The target is the DUF4219 domain-containing protein from Austropuccinia psidii MF-1, and the binder is a 63-residue minibinder.

Target sequence: MNQKLGDPRDIAIIPILDGTNYGHWSLRMKIQLRSKDLLDVCEKTVPHNTKTTITNKWCKASYKAVNLITSRMSELVFQEVVNPETIKKAYLLWTKITDRYASKRAVNRGRVWMDWQRVVYDGNLQNYIHNCCKMAIELEEVNIIIPKDLLSFSLLGKLADDPDLHQFIENLTLNEDLIEKPEEILIRLQD

Starting design: SKIIKKALSLVKKYARPGQTRLAFLYKQYYIFFYRKNGKYYLFIKDYDDDDEDNDIFIEVKFR

In silico complex, binder last:
């Protein structure tokens, strides 16, 4: 499974950011910002020596981005991130939201890592694959990047004690080219 | 003061009942009206004026 792929349904509503759903909020918000050509003003700054006409276009895009971003956040999030400094530029607002809620703090990274470790195979392979894909997304959201071979070994290791899968898992782990492709491993498991 | 009165007029015109967050452009001004901690605020940035000391940030009382 591709860790960075969250393909939103064709639903018109970005969820309300409430501190528990940053991953889903940010993916859907980025899609909308990109579709309106507003994502760049959130992620980049304008150099000081840029021409006035470009700066004015950038400022107009910035206000549209701030409006969209702040329209989809809870009151508690709004109180935390919105102030006269962050409403001036979408970049400042987006960065503060990312720093606060995309949390790379040890506590959140540790919690997500432990949740990943607690995914277990209970005999339902489709459910296991679904949970692993879900956790792979959450790991990426907290900036835990697992080397591809280690991710493959982790996926297969949780299945290795099942007598119905044992030989299949052993055959997969011996394929050096495949072990670097955890998304391909998941596809073959579904078969 | 003149731009403040115009901004509040535009906020009243564009805001839906109960709306607590509204940002828009008027001429060269960026106007952001919002509620925070139970109070209402108006922020106005003049994008033709580089002096940040001239940015307007005030509490609005209208009840």
């Amino acid at each position: 499974m591709n860790q960075k792929l969250g393909d939103p349904r064709d639903i018109a509503i970005i969820p309300i950011l409430d501190g528990t759903n940053y991953g889903h909020w940010s993916l859907r918000m980025k899609i909308q910002l990109r579709s309106k050509d507003l994502l760049d003003v959130c992620e980049k700054t304008v150099p000081h020596n840029t021409k006035t006409t470009i700066t004015n276009k950038w400022c107009k895009a910035s206000y549209k981005a701030v409006n969209l971003i702040t329209s989809r956040m809870s009151e508690l999030v709004f109180q935390e991130v919105v102030n006269p400094e962050t409403i001036k530029k979408a970049y400042l607002l987006w960065t503060k939201i990312t720093d606060r809620y995309a949390s790379k703090r040890a506590v959140n990274r540790g919690r997500v890592w432990m949740d990943w470790q607690r995914v277990v195979y209970d005999g339902n392979l489709q459910n296991y694959i679904h949970n692993c894909c879900k956790m792979a997304i959450e790991l990426e959201e907290v900036n835990i990047i697992i080397p591809k071979d280690l991710l493959s070994f982790s996926l297969l290791g949780k299945l290795a004690d099942d007598p119905d899968l044992h030989q299949f898992i052993e055959n997969l782990t011996l394929n050096e080219d495949l072990i670097e492709k955890p998304e391909e491993i998941l596809i073959r498991l579904q078969d | 003061s003149k731009i403040i009165k115009k901004a509040l007029s535009l906020v009243k015109k564009y805001a839906r009942p109960g709306q607590t967050r509204l940002a828009f452009l008027y001429k060269q001004y960026y106007i952001f009206f919002y509620r925070k901690n139970g109070k209402y605020y108006l922020f106005i940035k003049d994008y033709d004026d580089d002096d940040e000391d001239n940015d307007i940030f005030i509490e609005v009382k209208f009840r």

Every structure and every ranking described here was inferred by computation; none was observed in an experiment.

## Variant 1: D50P

Asp50 sat in the acidic loop between strands 3 and 4 of the binder. The starting design had no dependable predicted placement on the target, so no contact could be assigned to this residue. The mutation replaced a charged side chain with proline's compact, nonpolar ring.

The variant was predicted to be tolerated, ranking level with the starting design, which remained the current lead. Proline's contacts could not be assigned either, so the structure offers no explanation.

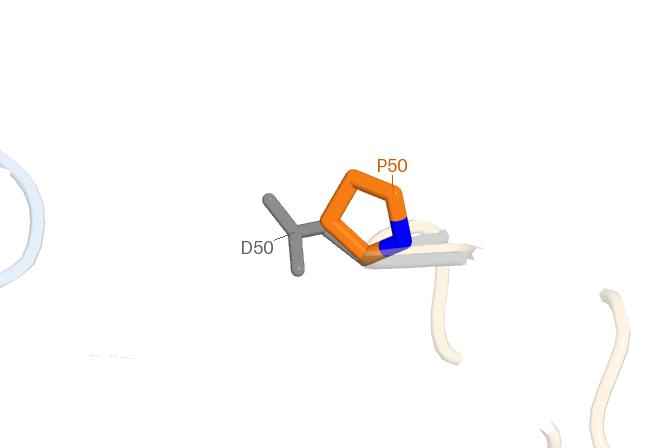
Close-up of D50P, with the old side chain in gray and the new one in orange, the old binder laid onto the new pose, and no target residue (blue elsewhere) close enough to be drawn. Here and below, any dashes link polar atoms that lie close in one sampled model; the text goes by what most predictions agree on, which may be fewer bonds.

## Variant 2: F32V

Phe32 lay on strand 2. With the lead still lacking a reliable pose, its partners were unknown. Valine kept the side chain hydrophobic but made it smaller and removed the aromatic ring.

This variant ranked lower, and the lead did not change. No trustworthy contacts emerged for Val32. A plausible inference is that the position needs more bulk than valine supplies.

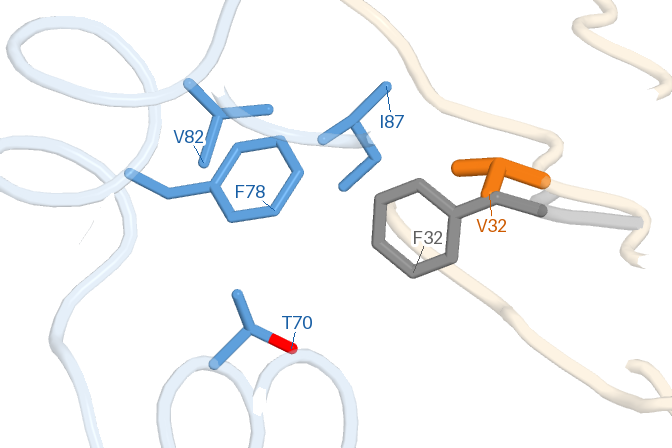
Close-up of F32V, with target residues Thr70, Phe78, Val82 and Ile87.

## Variant 3: F24A + F43Y

Two phenylalanines changed together: Phe24 on strand 1 to alanine, and Phe43 on strand 3 to tyrosine. Neither had contacts that could be read from the lead. The first mutation removed a large aromatic side chain; the second kept the ring and added a polar hydroxyl.

The pair was predicted to be damaging, and the starting design was retained. Again the pose was too uncertain to read. Lost hydrophobic character is a possible cause, but the two mutations cannot be separated.

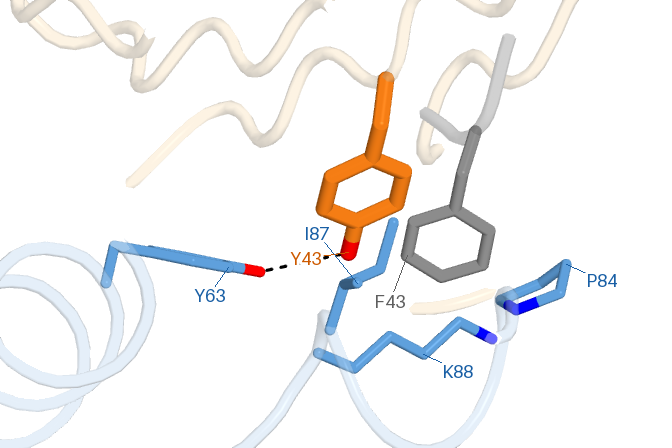
Close-up of F43Y, with target residues Tyr63, Pro84, Ile87 and Lys88.

## Variant 4: K36H

Lys36 stood near the end of strand 2, its role at the interface still undefined. Histidine is also polar, but it is shorter and usually carries less positive charge.

The prediction was unfavorable: the variant ranked lower and was not carried forward. His36 had no dependable contacts. The loss of lysine's reach or charge may be responsible.

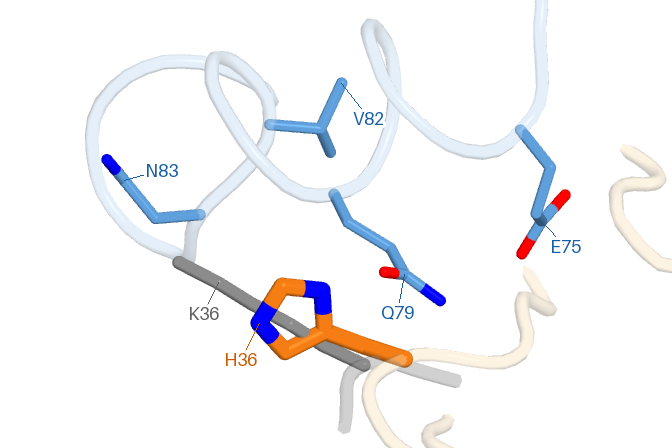
Close-up of K36H, with target residues Glu75, Gln79, Val82 and Asn83.

## Variant 5: F32W

Position 32 on strand 2 was changed again, this time to tryptophan. Phe32 still had no assignable partners. Where valine had reduced the side chain, tryptophan enlarged it while keeping it aromatic.

The variant was predicted to destabilize the complex relative to the lead, which stayed in place. No reliable contacts were available for Trp32. Together with F32V, this suggests that size matters in both directions here and that aromaticity alone is not enough.

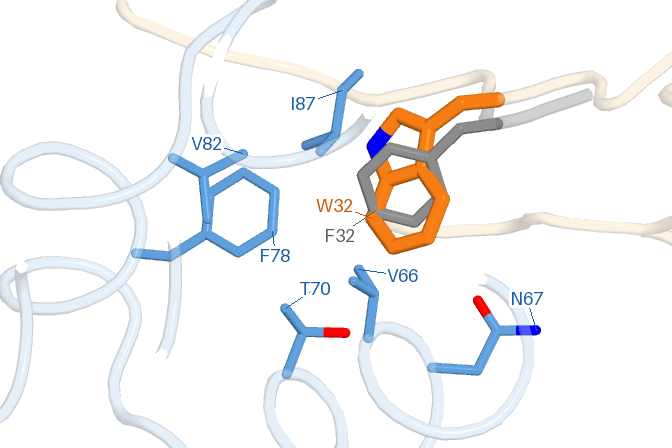
Close-up of F32W, with target residues Val66, Asn67, Thr70, Phe78, Val82 and Ile87.

## Variant 6: E52Q

Glu52 belonged to the same loop as Asp50, and its contacts were equally unresolved. Glutamine has nearly the same size and remains polar, so the mutation mainly tested the negative charge.

It was predicted to be neutral, and the lead was unchanged. Gln52 gained no dependable contact. The ranking apparently did not rest on a charge at this position.

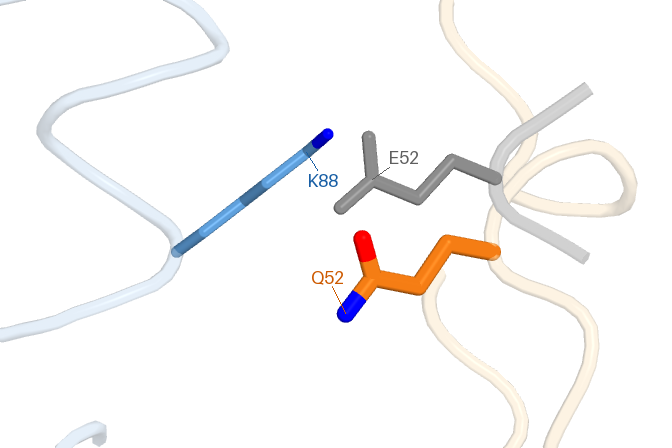
Close-up of E52Q, with target residue Lys88.

## Variant 7: L25E + Y30G

Leu25 on strand 1 became glutamate, and Tyr30 on strand 2 became glycine. Neither original residue had a contact that could be trusted. One mutation exchanged a hydrophobic side chain for a negative one; the other removed a bulky aromatic side chain altogether.

The pair was predicted to be strongly advantageous, ranking far higher, and it became the current lead. Contacts could now be read: Glu25 lightly touched the target's Lys60, Tyr63 and Lys64, and Gly30 lightly touched Tyr63. A negative charge near two lysines and less bulk beside Tyr63 are both reasonable explanations, but their shares are unknown.

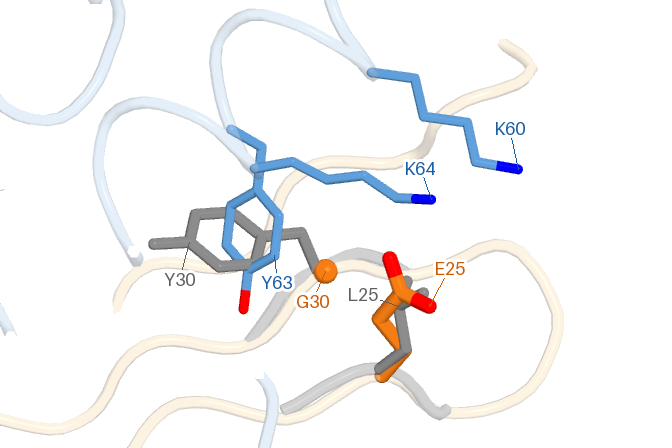
Close-up of L25E + Y30G, the old binder laid onto the new pose, with target residues Lys60, Tyr63 and Lys64.

## Variant 8: E25D + K36P + D50N

In the new lead, Glu25 made light contact with Lys60, Tyr63 and Lys64. Lys36 rested against Gln79, and its side chain hydrogen-bonded to the backbone of Gln79 and Val82. Asp50 lay against Thr55, while its own backbone hydrogen-bonded to Asn56. The mutations shortened the first side chain, replaced the second with proline and neutralized the third.

The combination ranked far lower and was dropped. The model no longer placed the binder dependably, so all these contacts were lost from view. Proline cannot replace lysine's polar, charged side chain, which may have contributed, but the result belongs to all three mutations.

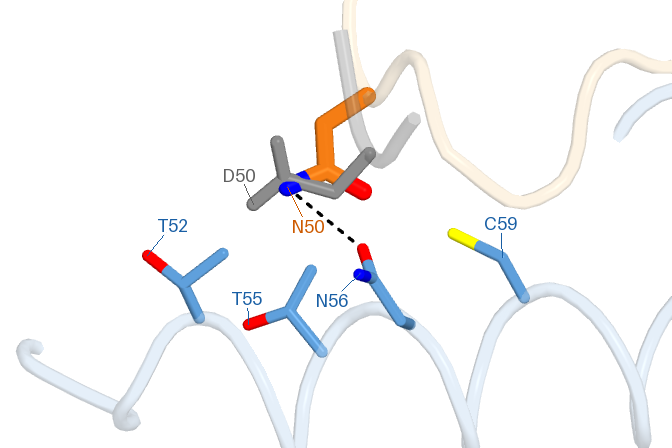
Close-up of D50N, with target residues Thr52, Thr55, Asn56 and Cys59.

## Variant 9: D50P

The mutation of variant 1 was now made in the improved lead. Here Asp50 touched Thr55 and formed a backbone hydrogen bond to Asn56.

This time it was predicted to be advantageous, and D50P joined the lead. Pro50 kept its contact with Thr55, but the hydrogen bond to Asn56 was gone. The listed contacts therefore do not explain the gain.

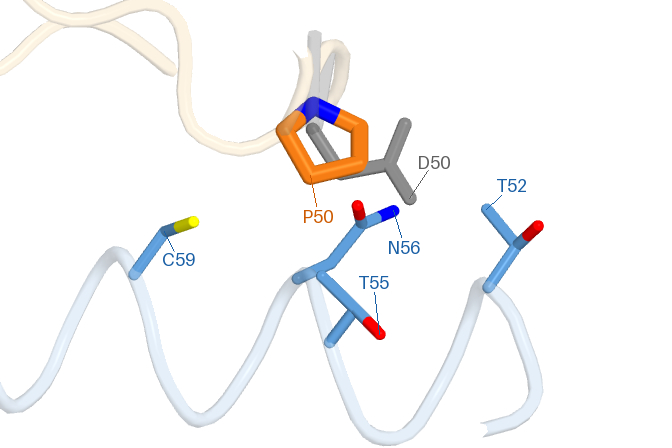
Close-up of D50P in the improved lead, with target residues Thr52, Thr55, Asn56 and Cys59.

## Variant 10: E25A

Glu25 on strand 1 still made its light contacts with Lys60, Tyr63 and Lys64. Alanine removed both the charge and most of the side chain.

The variant was predicted to be severely damaging, and the lead kept Glu25. Ala25 had no lasting contact with the target. Since this mutation was made alone, it supports the inference that a negative charge near the two lysines is valuable, even when the contact looks slight.

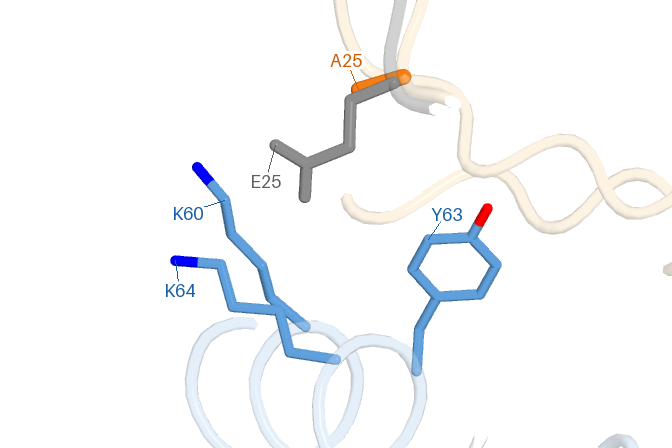
Close-up of E25A, with target residues Lys60, Tyr63 and Lys64.

## Variant 11: F32L + D48E

Phe32, now clearly placed, lay against Tyr63, Thr70, Phe78 and Ile87. Asp48, in the loop, only grazed Asn56. Leucine kept position 32 hydrophobic without the ring, and glutamate lengthened the acidic side chain at position 48.

The pair was predicted to destabilize the complex strongly, and the lead stood. Leu32 retained only Ile87, while Glu48 still grazed Asn56. The lost contacts point toward position 32, where a smaller, nonaromatic side chain may cover the target poorly, though the pairing leaves this unproven.

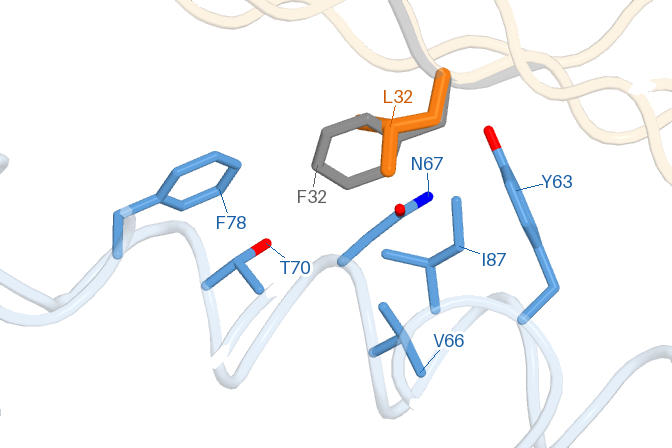
Close-up of F32L, with target residues Tyr63, Val66, Asn67, Thr70, Phe78 and Ile87.

## Variant 12: D48N

Asp48 had only a slight contact with Asn56. Asparagine is similar in size but uncharged.

Ranking was essentially unchanged, so the mutation was tolerated but not adopted. Asn48 made the same slight contact. Its neighbor, Asn56, is itself uncharged, which may be why losing the charge mattered little.

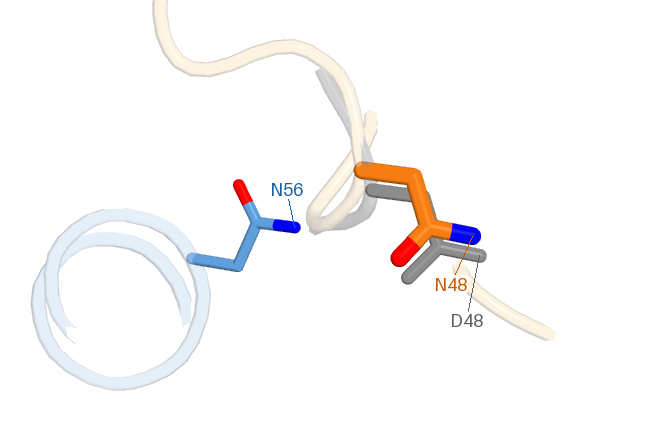
Close-up of D48N, with target residue Asn56.

## Variant 13: G30V

Gly30 on strand 2 lightly touched Tyr63. Valine introduced a branched hydrophobic side chain where there had been none.

The variant ranked far lower, and glycine was kept. The binder's placement became unreliable, leaving no contact to interpret. Added bulk beside Tyr63 is the likely problem.

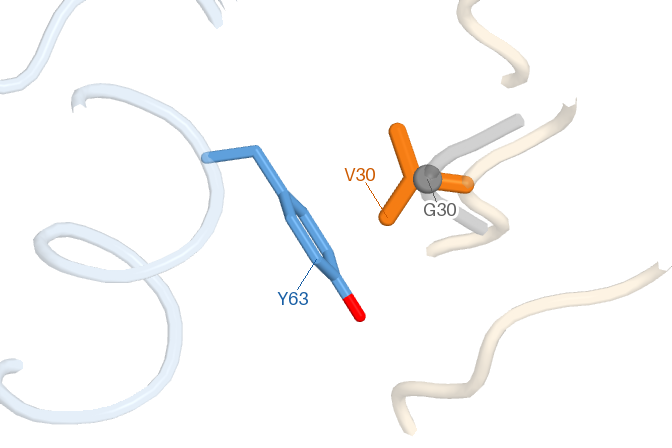
Close-up of G30V, with target residue Tyr63.

## Variant 14: A15L

Ala15 occupied a loop and had no lasting contact with the target. Leucine made this side chain larger and more hydrophobic.

The prediction showed no meaningful change, and the lead stayed as it was. Leu15 made no lasting contact either. Elsewhere, the binder's Phe57 gained a contact with Ile87, without a visible benefit in rank. A position away from the target would be expected to have little direct influence.

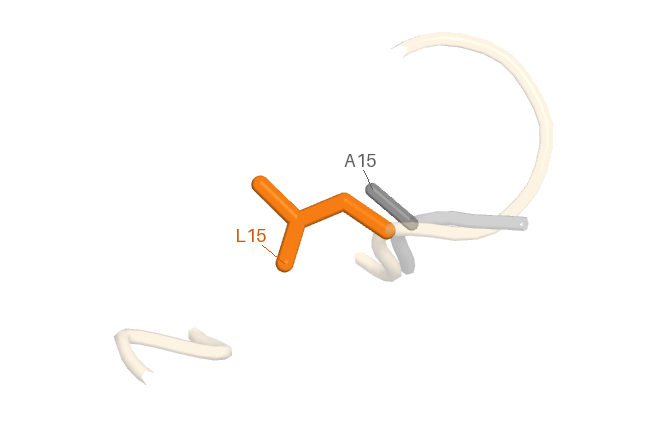
Close-up of A15L, with no target residue close enough to be drawn.

## Variant 15: D48N + E52I + F57H

Asp48 grazed Asn56, Glu52 formed a salt bridge with Lys89, and Phe57 on strand 4 lay against Pro84. The mutations neutralized position 48, made position 52 hydrophobic and gave position 57 a smaller, more polar ring.

The trio was predicted to stabilize the complex and became the current lead. Asn48 and His57 kept their predecessors' contacts, and Ile52 lay against Lys89 in place of the salt bridge. Phe32 lost its contact with Tyr63, and Tyr34 lost Val82. These changes do not explain the gain, nor show which mutation produced it.

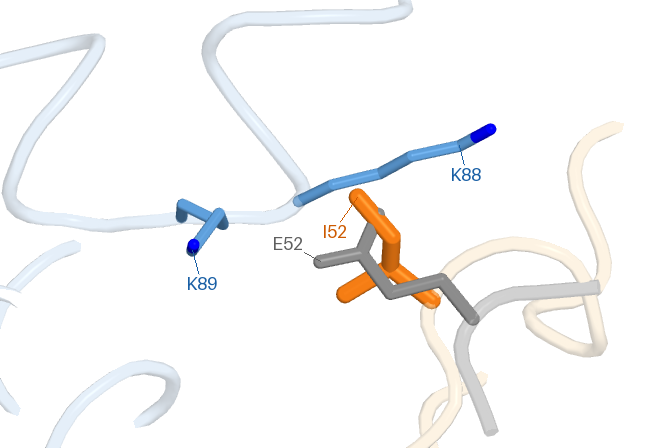
Close-up of E52I, with target residues Lys88 and Lys89.

## Variant 16: G30Y

Gly30, still in light contact with Tyr63, was changed back to the tyrosine of the starting design.

This was predicted to be severely damaging, and glycine stayed. Tyr30 did gain contacts: it lay against Tyr63, and its side chain hydrogen-bonded to that residue's backbone. Phe43 also moved onto Tyr63 but lost Ile87, and the backbone hydrogen bonds from Phe24 and Ile31 to Tyr63 disappeared. The large side chain probably disturbed a better arrangement, as with G30V.

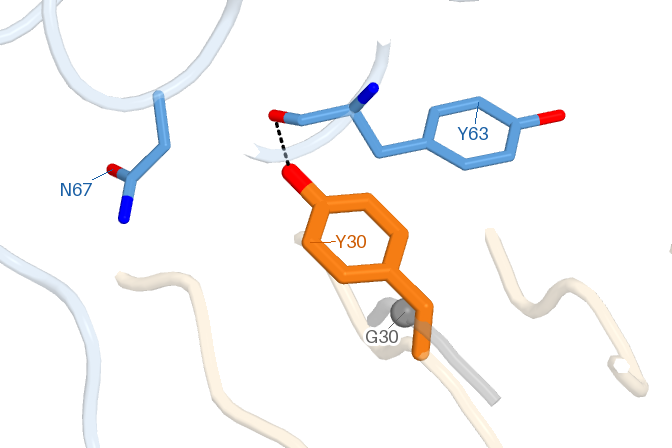
Close-up of G30Y, with target residues Tyr63 and Asn67.

## Variant 17: K45R

Lys45 on strand 3 lay against Cys59, and its side chain hydrogen-bonded to the backbone of Lys88. Arginine retained the positive charge and offered more hydrogen-bonding capacity.

The variant ranked higher and became the lead. Arg45 kept both contacts and added a side-chain hydrogen bond to the backbone of Cys59. Nearby, Ile52 gained a backbone hydrogen bond to Lys88, Asp55 a salt bridge with Lys88, and His57 a contact with Ile87. Arginine's extra hydrogen bonding is a likely contributor.

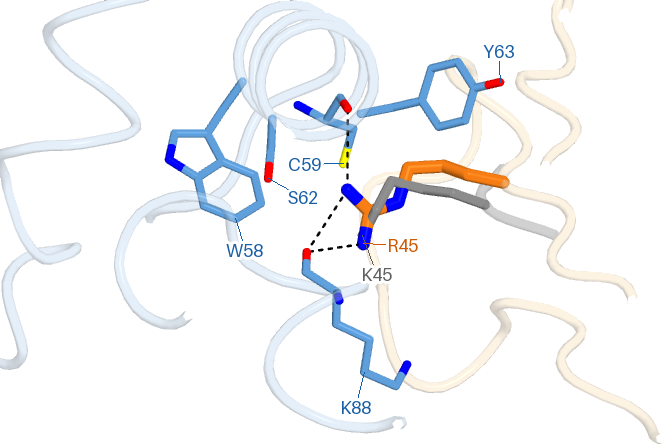
Close-up of K45R, with target residues Trp58, Cys59, Ser62, Tyr63 and Lys88.

## The final design

Variant 17 was the best overall, predicted to rank far higher than the starting design. It carried L25E, Y30G, K45R, D48N, D50P, E52I and F57H.

Final design: SKIIKKALSLVKKYARPGQTRLAFEYKQYGIFFYRKNGKYYLFIRDYNDPDIDNDIHIEVKFR

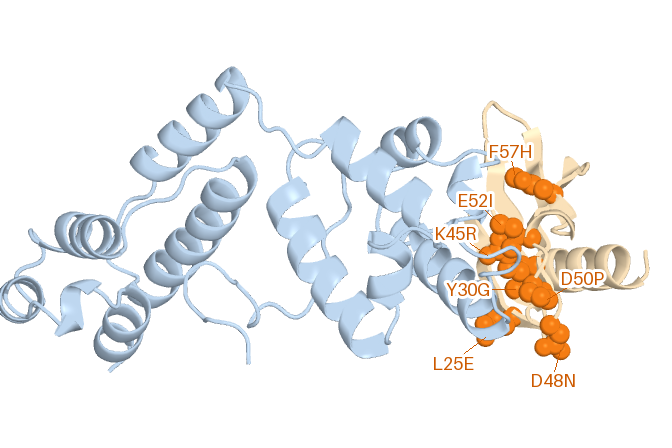
The whole final complex, with the target in pale blue, the binder in pale orange and the side chains that differ from the start as orange spheres.

## What this target wants from a binder

The predictions favor a hydrophobic center framed by polar and charged contacts. At position 32, phenylalanine is preferred: valine and tryptophan each ranked lower, and leucine did so alongside D48E. In the final model, Phe32 and Tyr34 both meet the target's Phe78 and Ile87, while Phe43 meets Tyr63 and Ile87.

Beside Tyr63, position 30 should stay glycine, since both valine and tyrosine were strongly unfavorable. Position 25 favors glutamate near Lys60 and Lys64. Alanine clearly failed there; aspartate was tried only within a losing trio, so it remains unresolved.

Position 36 favors lysine, which reaches the backbone of Val82 and lies against Gln79. Histidine ranked lower, and proline appeared only in that same trio. Position 45 favors arginine, which reaches the backbone of Cys59 and Lys88. Arg21, never varied, pairs with Glu75 and merits preserving.

The loop from 48 to 52 is more forgiving. Asparagine at 48 is acceptable, and proline at 50 helped once the pose was defined. Isoleucine at 52 is compatible with a strong design, though its own effect was not isolated.

Above all, the predictions advise against judging a mutation by its new contacts alone: Tyr30 gained several, yet the variant ranked far lower.